Q: What surface of NrdH-redoxin does this antibody fragment cover? These are the starting sequences.

Target: MTEVVVYSSNMCGPCEMVKGYLKLNNVNFVEKNVTTDQKGRSELTEQGFDSTPVAMIGDQWISGFDVKEIDAAIALVRQTE

Antibody: VH: EVQLQESGPSLVKPSQTLSLTCSVTGDSVTSEARSWIRKFPGNKLEYMGYISTEGGAYYHPSLKSRISITRDTSKNQYYLQLNSVTTEDTATYYCASFLGVVWGAGTTVTVSS VL: DIVLTQSPATLSVTPGDSVSLSCRASQSVSVILHWYQQKSHESPRLLIKYASRSASGIPSRFSGSGSGTDFTLSINSVETEDFGMYFCQQLESDPRTFGGGTKLEIK

The two are predicted to dock like this:
Amino acid sequence: MTEVVVYSSNMCGPCEMVKGYLKLNNVNFVEKNVTTDQKGRSELTEQGFDSTPVAMIGDQWISGFDVKEIDAAIALVRQTE
Amino acid sequence: EVQLQESGPSLVKPSQTLSLTCSVTGDSVTSEARSWIRKFPGNKLEYMGYISTEGGAYYHPSLKSRISITRDTSKNQYYLQLNSVTTEDTATYYCASFLGVVWGAGTTVTVSS
Amino acid sequence: DIVLTQSPATLSVTPGDSVSLSCRASQSVSVILHWYQQKSHESPRLLIKYASRSASGIPSRFSGSGSGTDFTLSINSVETEDFGMYFCQQLESDPRTFGGGTKLEIK
């Protein structure tokens, strides 16, 4: 099972864009809201990110709402399923 | 199938508060951000704001002092409240999914004495 | 606020004609631009998402192109049901904004 995680925060328009985009593409994901989730915040900072959103799709870490990068990561995951 | 339906008054007097309800079926109101959009006479569309998946709201800066967007997850509804209306708030009001895939049918609200 | 300027304001055509509608943004919106159709007495209908991707159930005669500040909606061989208003919307920056619309009408 390929894991997809969205690291988000409160009052983050781009975070809502990423989540909505994944839903539109029928991609299930686990949300980790770093405003309220200390473990999620630590996971994000350990990977070197200091802002949200960040989407982990398979082994790809995508910062921000980047349609091209997200599409590429979804396509890669779907090829290996 | 996701459906959105607006409800509320069609006539509101100046200085009163406009209150609208969007009923969501086929999806949870919390599964994505939910928008309010209005269309003025003359075909101008304005994005009024949204309520996020965690319940916080974003508002258009020009409306920020008098708008409120809230929800009730137990009823699977979200709401628009616009205070101190004037005739310039006469418009058709839509609820819509965050990415514009699904729109309600719209409800026309006239602000008049 | 990002201003979207649509041109022309009105486009009069005969069914069967092919047309292009323009949307120009006051600053880059990358590809985060949607196109909607709105017929009389209907709510807006999403046609093209993210500049060039057809929405579900949209006829292939509709296509979109562009990135950054200049975007085009093309309708190949206009049909009678295509007459109505067309709006672009940018979703790159809050507040999200719409263009003023192009009216497609029968000549």

A: It covers a mostly helical patch of this bacterial protein. A loop carrying Asn10, Met11 and Cys12 leads into a helix presenting Glu16, Met17, Lys19, Tyr21, Lys23 and Leu24, with Phe65, Val67 and Asp71 alongside. Antibody residues are marked heavy or light, and all others are the target's. Numbering runs sequentially along each chain, without an antibody scheme.

Every structure and outcome here is computed, and none is measured. Each design is compared with the template, the best so far, which begins as the starting antibody.

Q: What do heavy T53V and heavy Y58G do together?

A: The modelled interaction gets much weaker, and the antibody cannot be placed reliably. In the template, heavy Thr53 in CDR-H2 packs against Glu16 and hydrogen bonds to Glu16 and Lys19, while heavy Tyr58 only grazes Met11. Valine has threonine's shape without its hydroxyl, so lost hydrogen bonding is plausible, though the glycine could also be responsible.

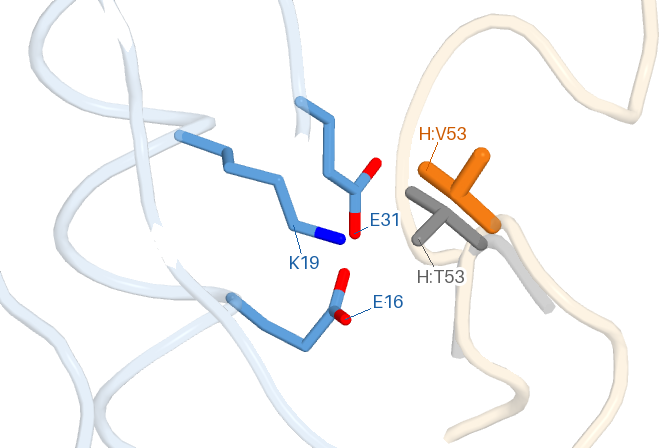
Heavy T53V near Glu16, Lys19 and Glu31, with the old side chain gray, the new one orange and target residues blue. The close-ups each come from a single predicted structure, whose polar contacts are dashed; the discussion ignores those that don't recur across predictions.

Q: And heavy F98D?

A: Predicted affinity decreases sharply, with no dependable pose. Heavy Phe98 in CDR-H3 lies against Glu16 and Met17. Aspartate probably fails to cover the nonpolar methionine and brings a negative charge toward the glutamate.

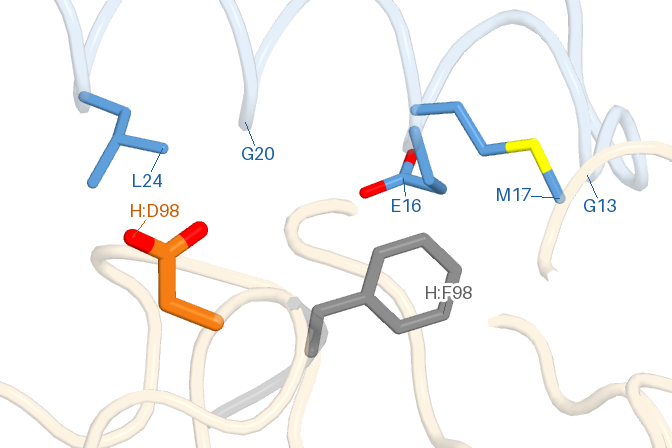
Heavy F98D with Gly13, Glu16, Met17, Gly20 and Leu24.

Q: What about heavy D27E with heavy Y50S?

A: The calculation strongly disfavors the pair and leaves the binding arrangement uncertain. Heavy Asp27 in CDR-H1 forms a salt bridge with Lys23, and heavy Tyr50 in CDR-H2 brushes Cys12, Gly13 and Glu16. Glutamate keeps the charge on a longer arm and serine removes a ring, but their effects cannot be separated.

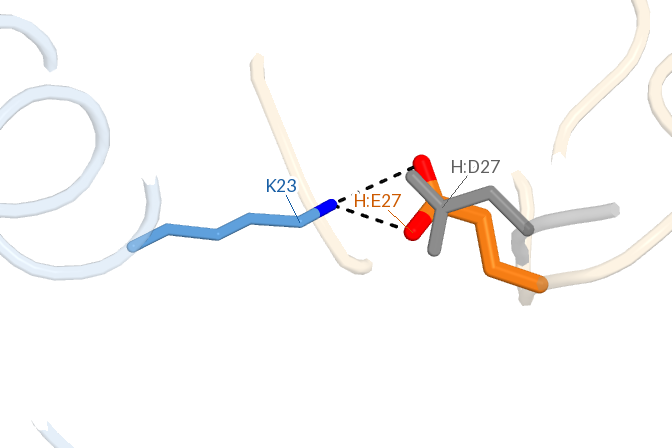
Heavy D27E beside Lys23.

Q: How do heavy S31P and heavy L99I fare?

A: This design is less likely to bind, by the model. Proline loses heavy Ser31's hydrogen bond to Lys23. Heavy Ile99 keeps the leucine's contact with Met17 but trades Gly20 for Leu24. Elsewhere, heavy Asp27 loses its salt bridge and heavy Glu54 its hydrogen bond to the Met11 backbone. These polar losses may outweigh new packing of light Val31 on Val67 and relief of a charge conflict at Lys23.

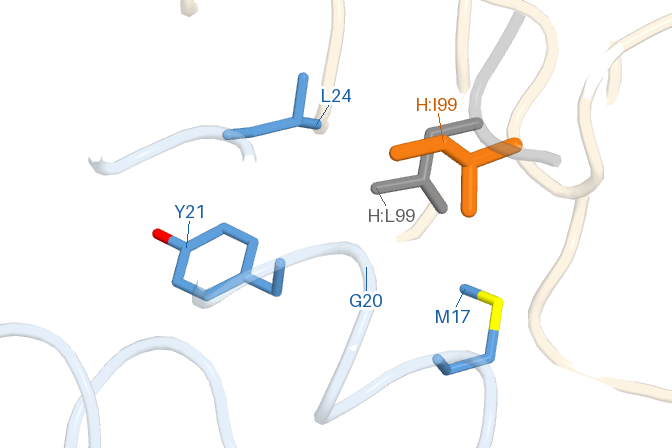
Heavy L99I with Met17, Gly20, Tyr21 and Leu24.

Q: Suppose heavy T53R is combined with light K49F.

A: That is expected to hurt badly, and no trustworthy complex emerges. A long, positive side chain replaces the compact threonine at Glu16 and Lys19, while a rigid ring replaces the framework lysine resting on Leu24. Either could disturb the fit.

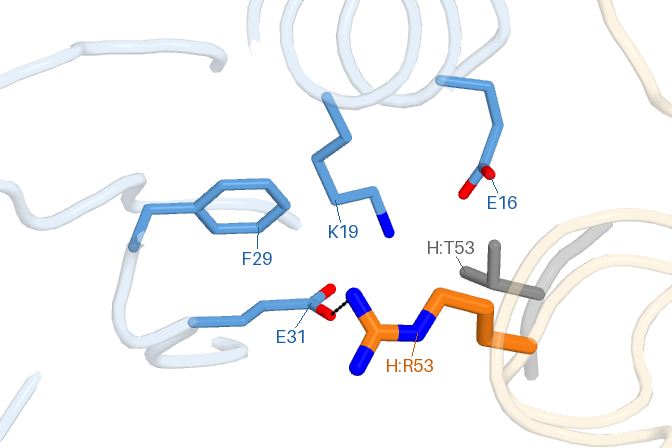
Heavy T53R with Glu16, Lys19, Phe29 and Glu31.

Q: What does heavy Y50V do alone?

A: It greatly weakens the modelled interaction, leaving the pose unresolved. The tyrosine's faint contacts with Cys12, Gly13 and Glu16 do not explain so large an effect. Its ring may support the neighboring antibody loops.

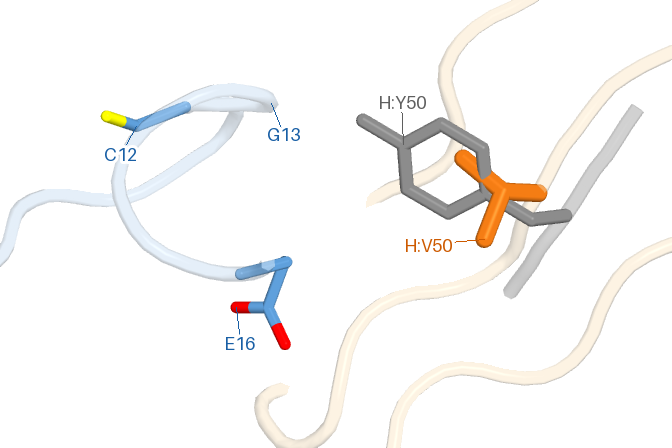
Heavy Y50V near Cys12, Gly13 and Glu16.

Q: And heavy T53R alone?

A: Predicted affinity decreases, though less than with light K49F included, suggesting that mutation adds harm. Arginine packs against Lys19 and Phe29 and forms a salt bridge with Glu31, but gives up threonine's hydrogen bonds and its hold on Glu16. Heavy Glu54 also loses Asn10 and Met11. The new salt bridge apparently cannot repay these losses.

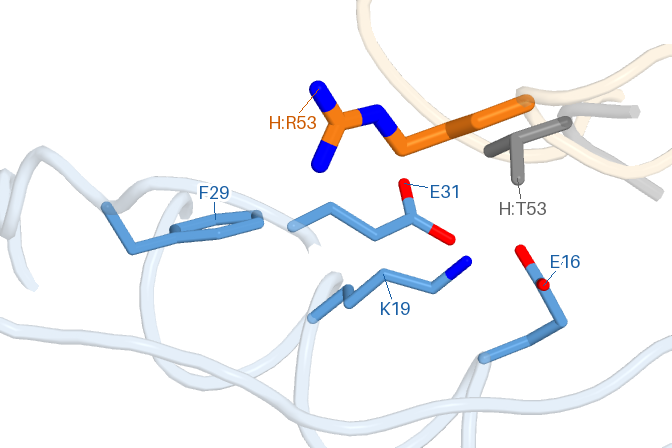
Heavy T53R shown with target residues Glu16, Lys19, Phe29 and Glu31.

Q: What happens with heavy S31Q and heavy Y50I?

A: Binding becomes far less likely, by the model, which finds no convincing placement. Glutamine lengthens the residue that hydrogen bonds to Lys23, and isoleucine removes the ring near Gly13. Given the valine result, losing that ring might suffice, but neither mutation is isolated.

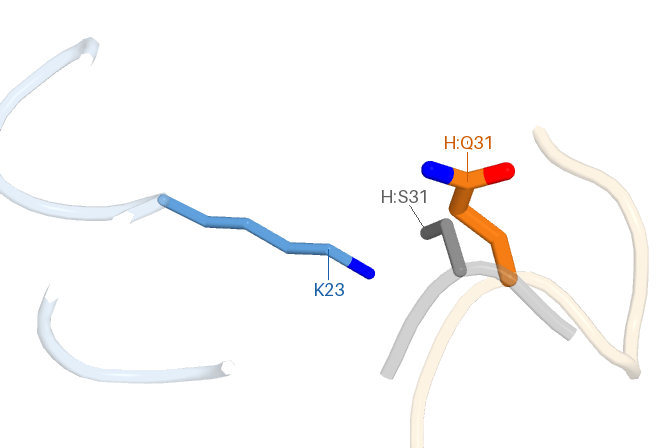
Heavy S31Q beside Lys23.

Q: How about light I32T?

A: Predicted affinity is essentially unchanged. Light Ile32 in CDR-L1 packs against Phe65, whereas the smaller, more polar threonine just skims Met17. That Phe65 contact seems dispensable, but the template stays as it is.

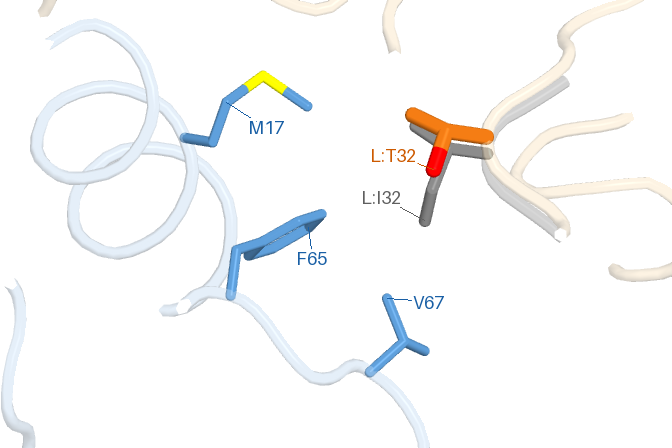
Light I32T with Met17, Phe65 and Val67.

Q: What comes of heavy A33F plus heavy F98T?

A: They are heavily disfavored by the calculation, with no reliable docking. Both original residues pack against Glu16, and heavy Phe98 also covers Met17. A ring at heavy 33 may crowd the helix, while threonine at heavy 98 may leave a gap.

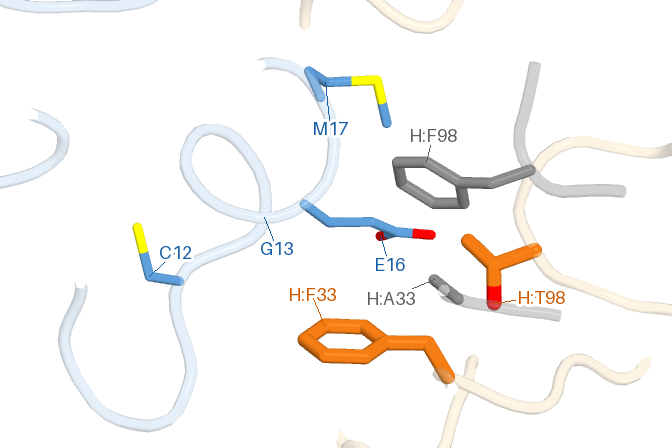
Heavy F98T and heavy A33F with Cys12, Gly13, Glu16 and Met17.

Q: And heavy Y58H with light I32A?

A: The modelled interaction gets far weaker, and the antibody's position is uncertain. The original side chains offer only a glancing touch on Met11 and the seemingly dispensable Phe65 packing. Both replacements are smaller, but those contacts do not account for the drop.

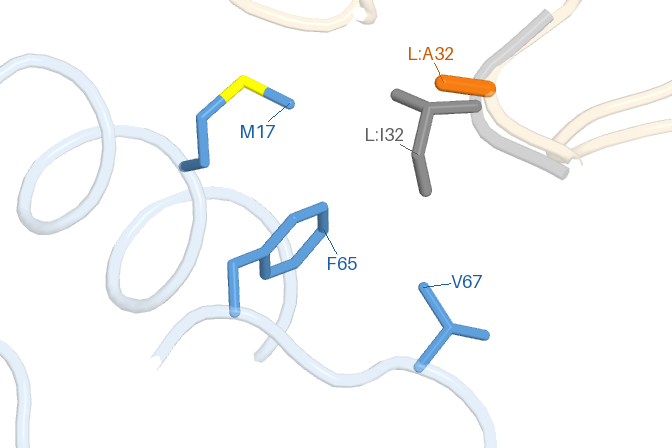
Light I32A with Met17, Phe65 and Val67.

Q: What about heavy E54D and light R53Q?

A: Predicted affinity increases, and this design becomes the template. Heavy Asp54 keeps the packing on Asn10 and the hydrogen bond to the Met11 backbone, while in this structure its shorter side chain avoids the like charge of Glu16. Light Gln53 in CDR-L2 still hydrogen bonds to Tyr21 and replaces arginine's salt bridge to Asp71 with a hydrogen bond. Reduced repulsion may contribute, but either mutation could supply the gain.

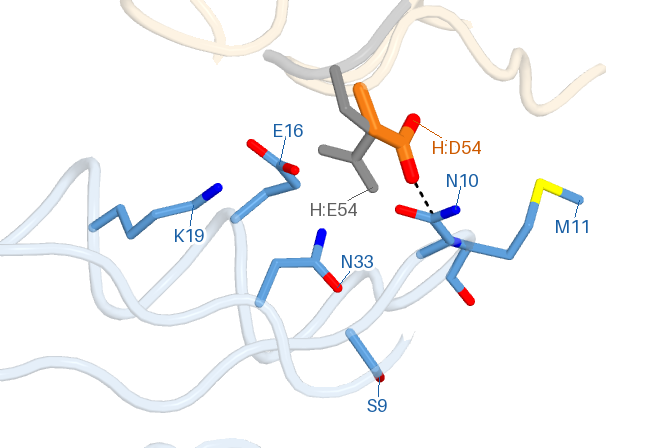
Heavy E54D with Ser9, Asn10, Met11, Glu16, Lys19 and Asn33.

Q: How do heavy S31K and heavy Y50F affect that template?

A: They are expected to hurt considerably. Lysine loses serine's hydrogen bond to Lys23 and may be repelled by it. Phenylalanine lacks tyrosine's hydroxyl and still only brushes the target, at Gly13 and now Glu16. Heavy Tyr58 gains hydrogen bonds to the Met11 and Cys12 backbone, apparently without compensating.

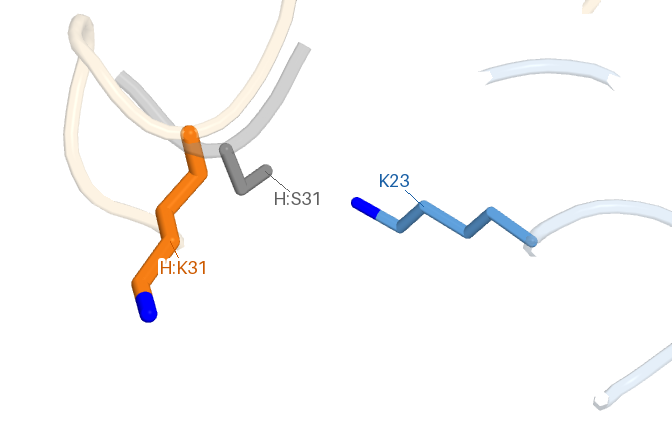
Heavy S31K beside Lys23.

Q: What does heavy F98L do?

A: Predicted affinity falls steeply. Leucine still packs against Glu16 but loses Met17. Since even a nonpolar substitute fares poorly, the site probably needs the reach and flat face of the ring, which suits methionine's sulfur-containing side chain.

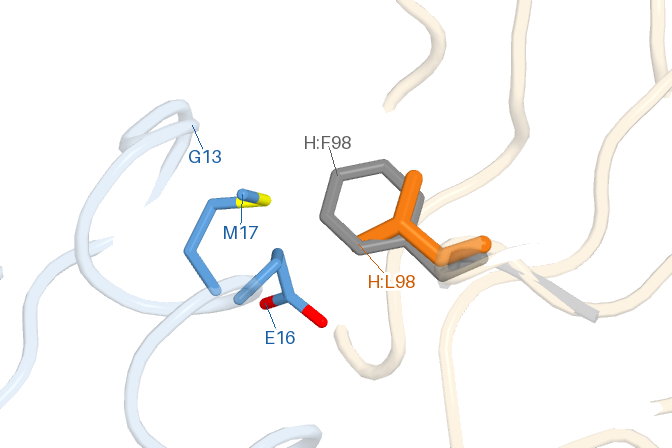
Heavy F98L with Gly13, Glu16 and Met17.

Q: And heavy T53N with heavy D54G?

A: By the model, this design is much less likely to bind. Asparagine hydrogen bonds to Lys19 and Glu31 but leaves Glu16, and glycine gives up Asn10 and Met11. Heavy Ala33 also loses Glu16, and light Leu91 loses Met17. Keeping a polar residue at heavy 53 does not preserve the contacts in this pairing.

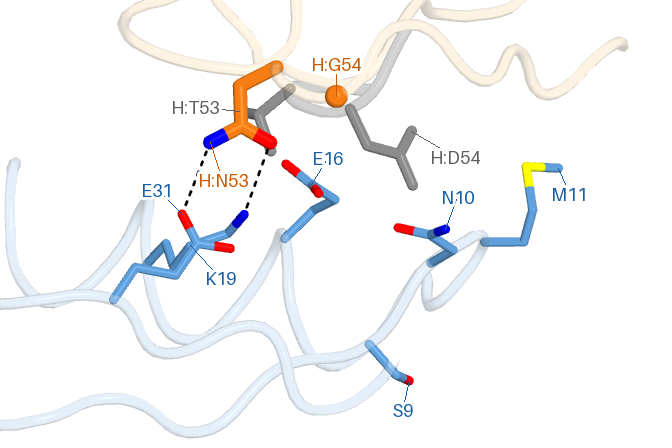
Heavy T53N and heavy D54G with Ser9, Asn10, Met11, Glu16, Lys19 and Glu31.

Q: What happens with heavy S52Y and light V31T?

A: The modelled interaction gets stronger, and both mutations join the template. Heavy Ser52 packs only against Glu16, whereas the larger tyrosine also covers Met11 and Cys12. Light Val31 grazes Val67, and threonine makes no lasting contact. The wider packing is the likelier cause, although it is not tested alone.

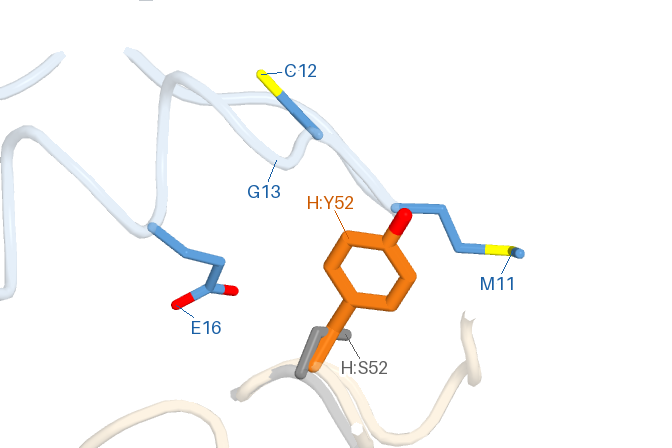
Heavy S52Y with Met11, Cys12, Gly13 and Glu16.

Q: How does heavy R34W fare?

A: It is favored by the calculation and carried forward. Arginine at this CDR-H1 position puts a positive charge near Lys23, while neutral tryptophan has no steady contact with the target. Heavy Leu99 gains packing on Leu24, as light Lys49 loses Leu24 and light Leu91 loses Met17. The benefit seems indirect, perhaps from removing repulsion or better supporting the loop.

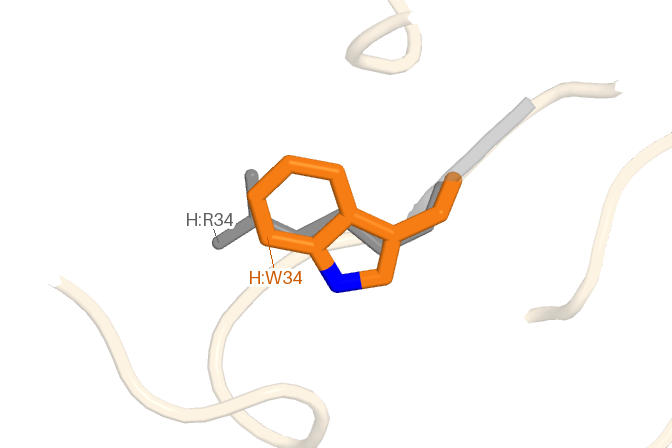
Heavy R34W, with no target residue near enough to be drawn.

Q: What about heavy Y52I with heavy T53I?

A: Predicted affinity decreases greatly, so the template stands. Heavy Ile52 keeps Met11 and Glu16 but loses Cys12. Heavy Ile53 packs against Glu16 without threonine's hydrogen bonds to Glu16 and Lys19, and heavy Ala33 loses its contact. Light Leu91 regains Met17, and a charge conflict between heavy Asp54 and Glu16, present again in the template, disappears. Those gains apparently cannot offset the lost bonds and packing.

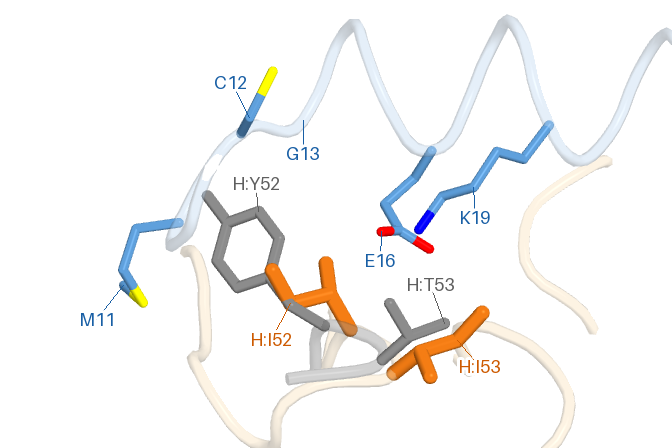
Heavy Y52I and heavy T53I with Met11, Cys12, Gly13, Glu16 and Lys19.

Q: Which design is best overall?

A: The one carrying heavy R34W, S52Y and E54D with light V31T and R53Q. Its predicted binding is far stronger than the starting antibody's, and its interface is modelled with confidence.

Final sequence: VH: EVQLQESGPSLVKPSQTLSLTCSVTGDSVTSEAWSWIRKFPGNKLEYMGYIYTDGGAYYHPSLKSRISITRDTSKNQYYLQLNSVTTEDTATYYCASFLGVVWGAGTTVTVSS VL: DIVLTQSPATLSVTPGDSVSLSCRASQSVSTILHWYQQKSHESPRLLIKYASQSASGIPSRFSGSGSGTDFTLSINSVETEDFGMYFCQQLESDPRTFGGGTKLEIK

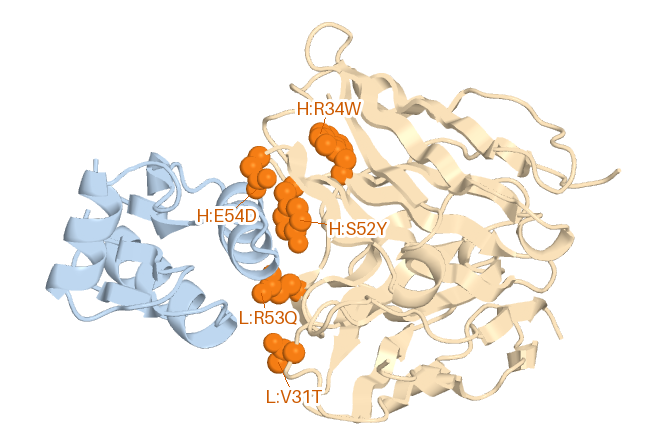
The final complex, with the target pale blue, the antibody pale orange and side chains that differ from the start as orange spheres.

Q: So what does this target want from a binder?

A: The predictions favor a close fit around Glu16 and Met17: an aromatic phenylalanine at heavy 98, and a compact threonine at heavy 53 that hydrogen bonds to Glu16 and Lys19. With evidence only from paired mutations, they also favor a broad tyrosine at heavy 52 over Met11 and Cys12, a short aspartate at heavy 54 by Asn10 and Met11, and glutamine at light 53 bonding to Tyr21.

In the best design, small heavy Ala33 sits against Glu16 and the heavy Ser31 backbone bonds to Lys23. Heavy Leu99 covers Met17, Gly20 and Leu24, while light Tyr50, never varied, covers Tyr21, Phe65 and Val67. Light 32 tolerates threonine.

The calculation argues against shrinking or charging heavy 98, replacing heavy Thr53, or removing the ring of heavy Tyr50 despite its slight contact. It also prefers neutral tryptophan to arginine at heavy 34, which suggests keeping positive charge away from Lys23.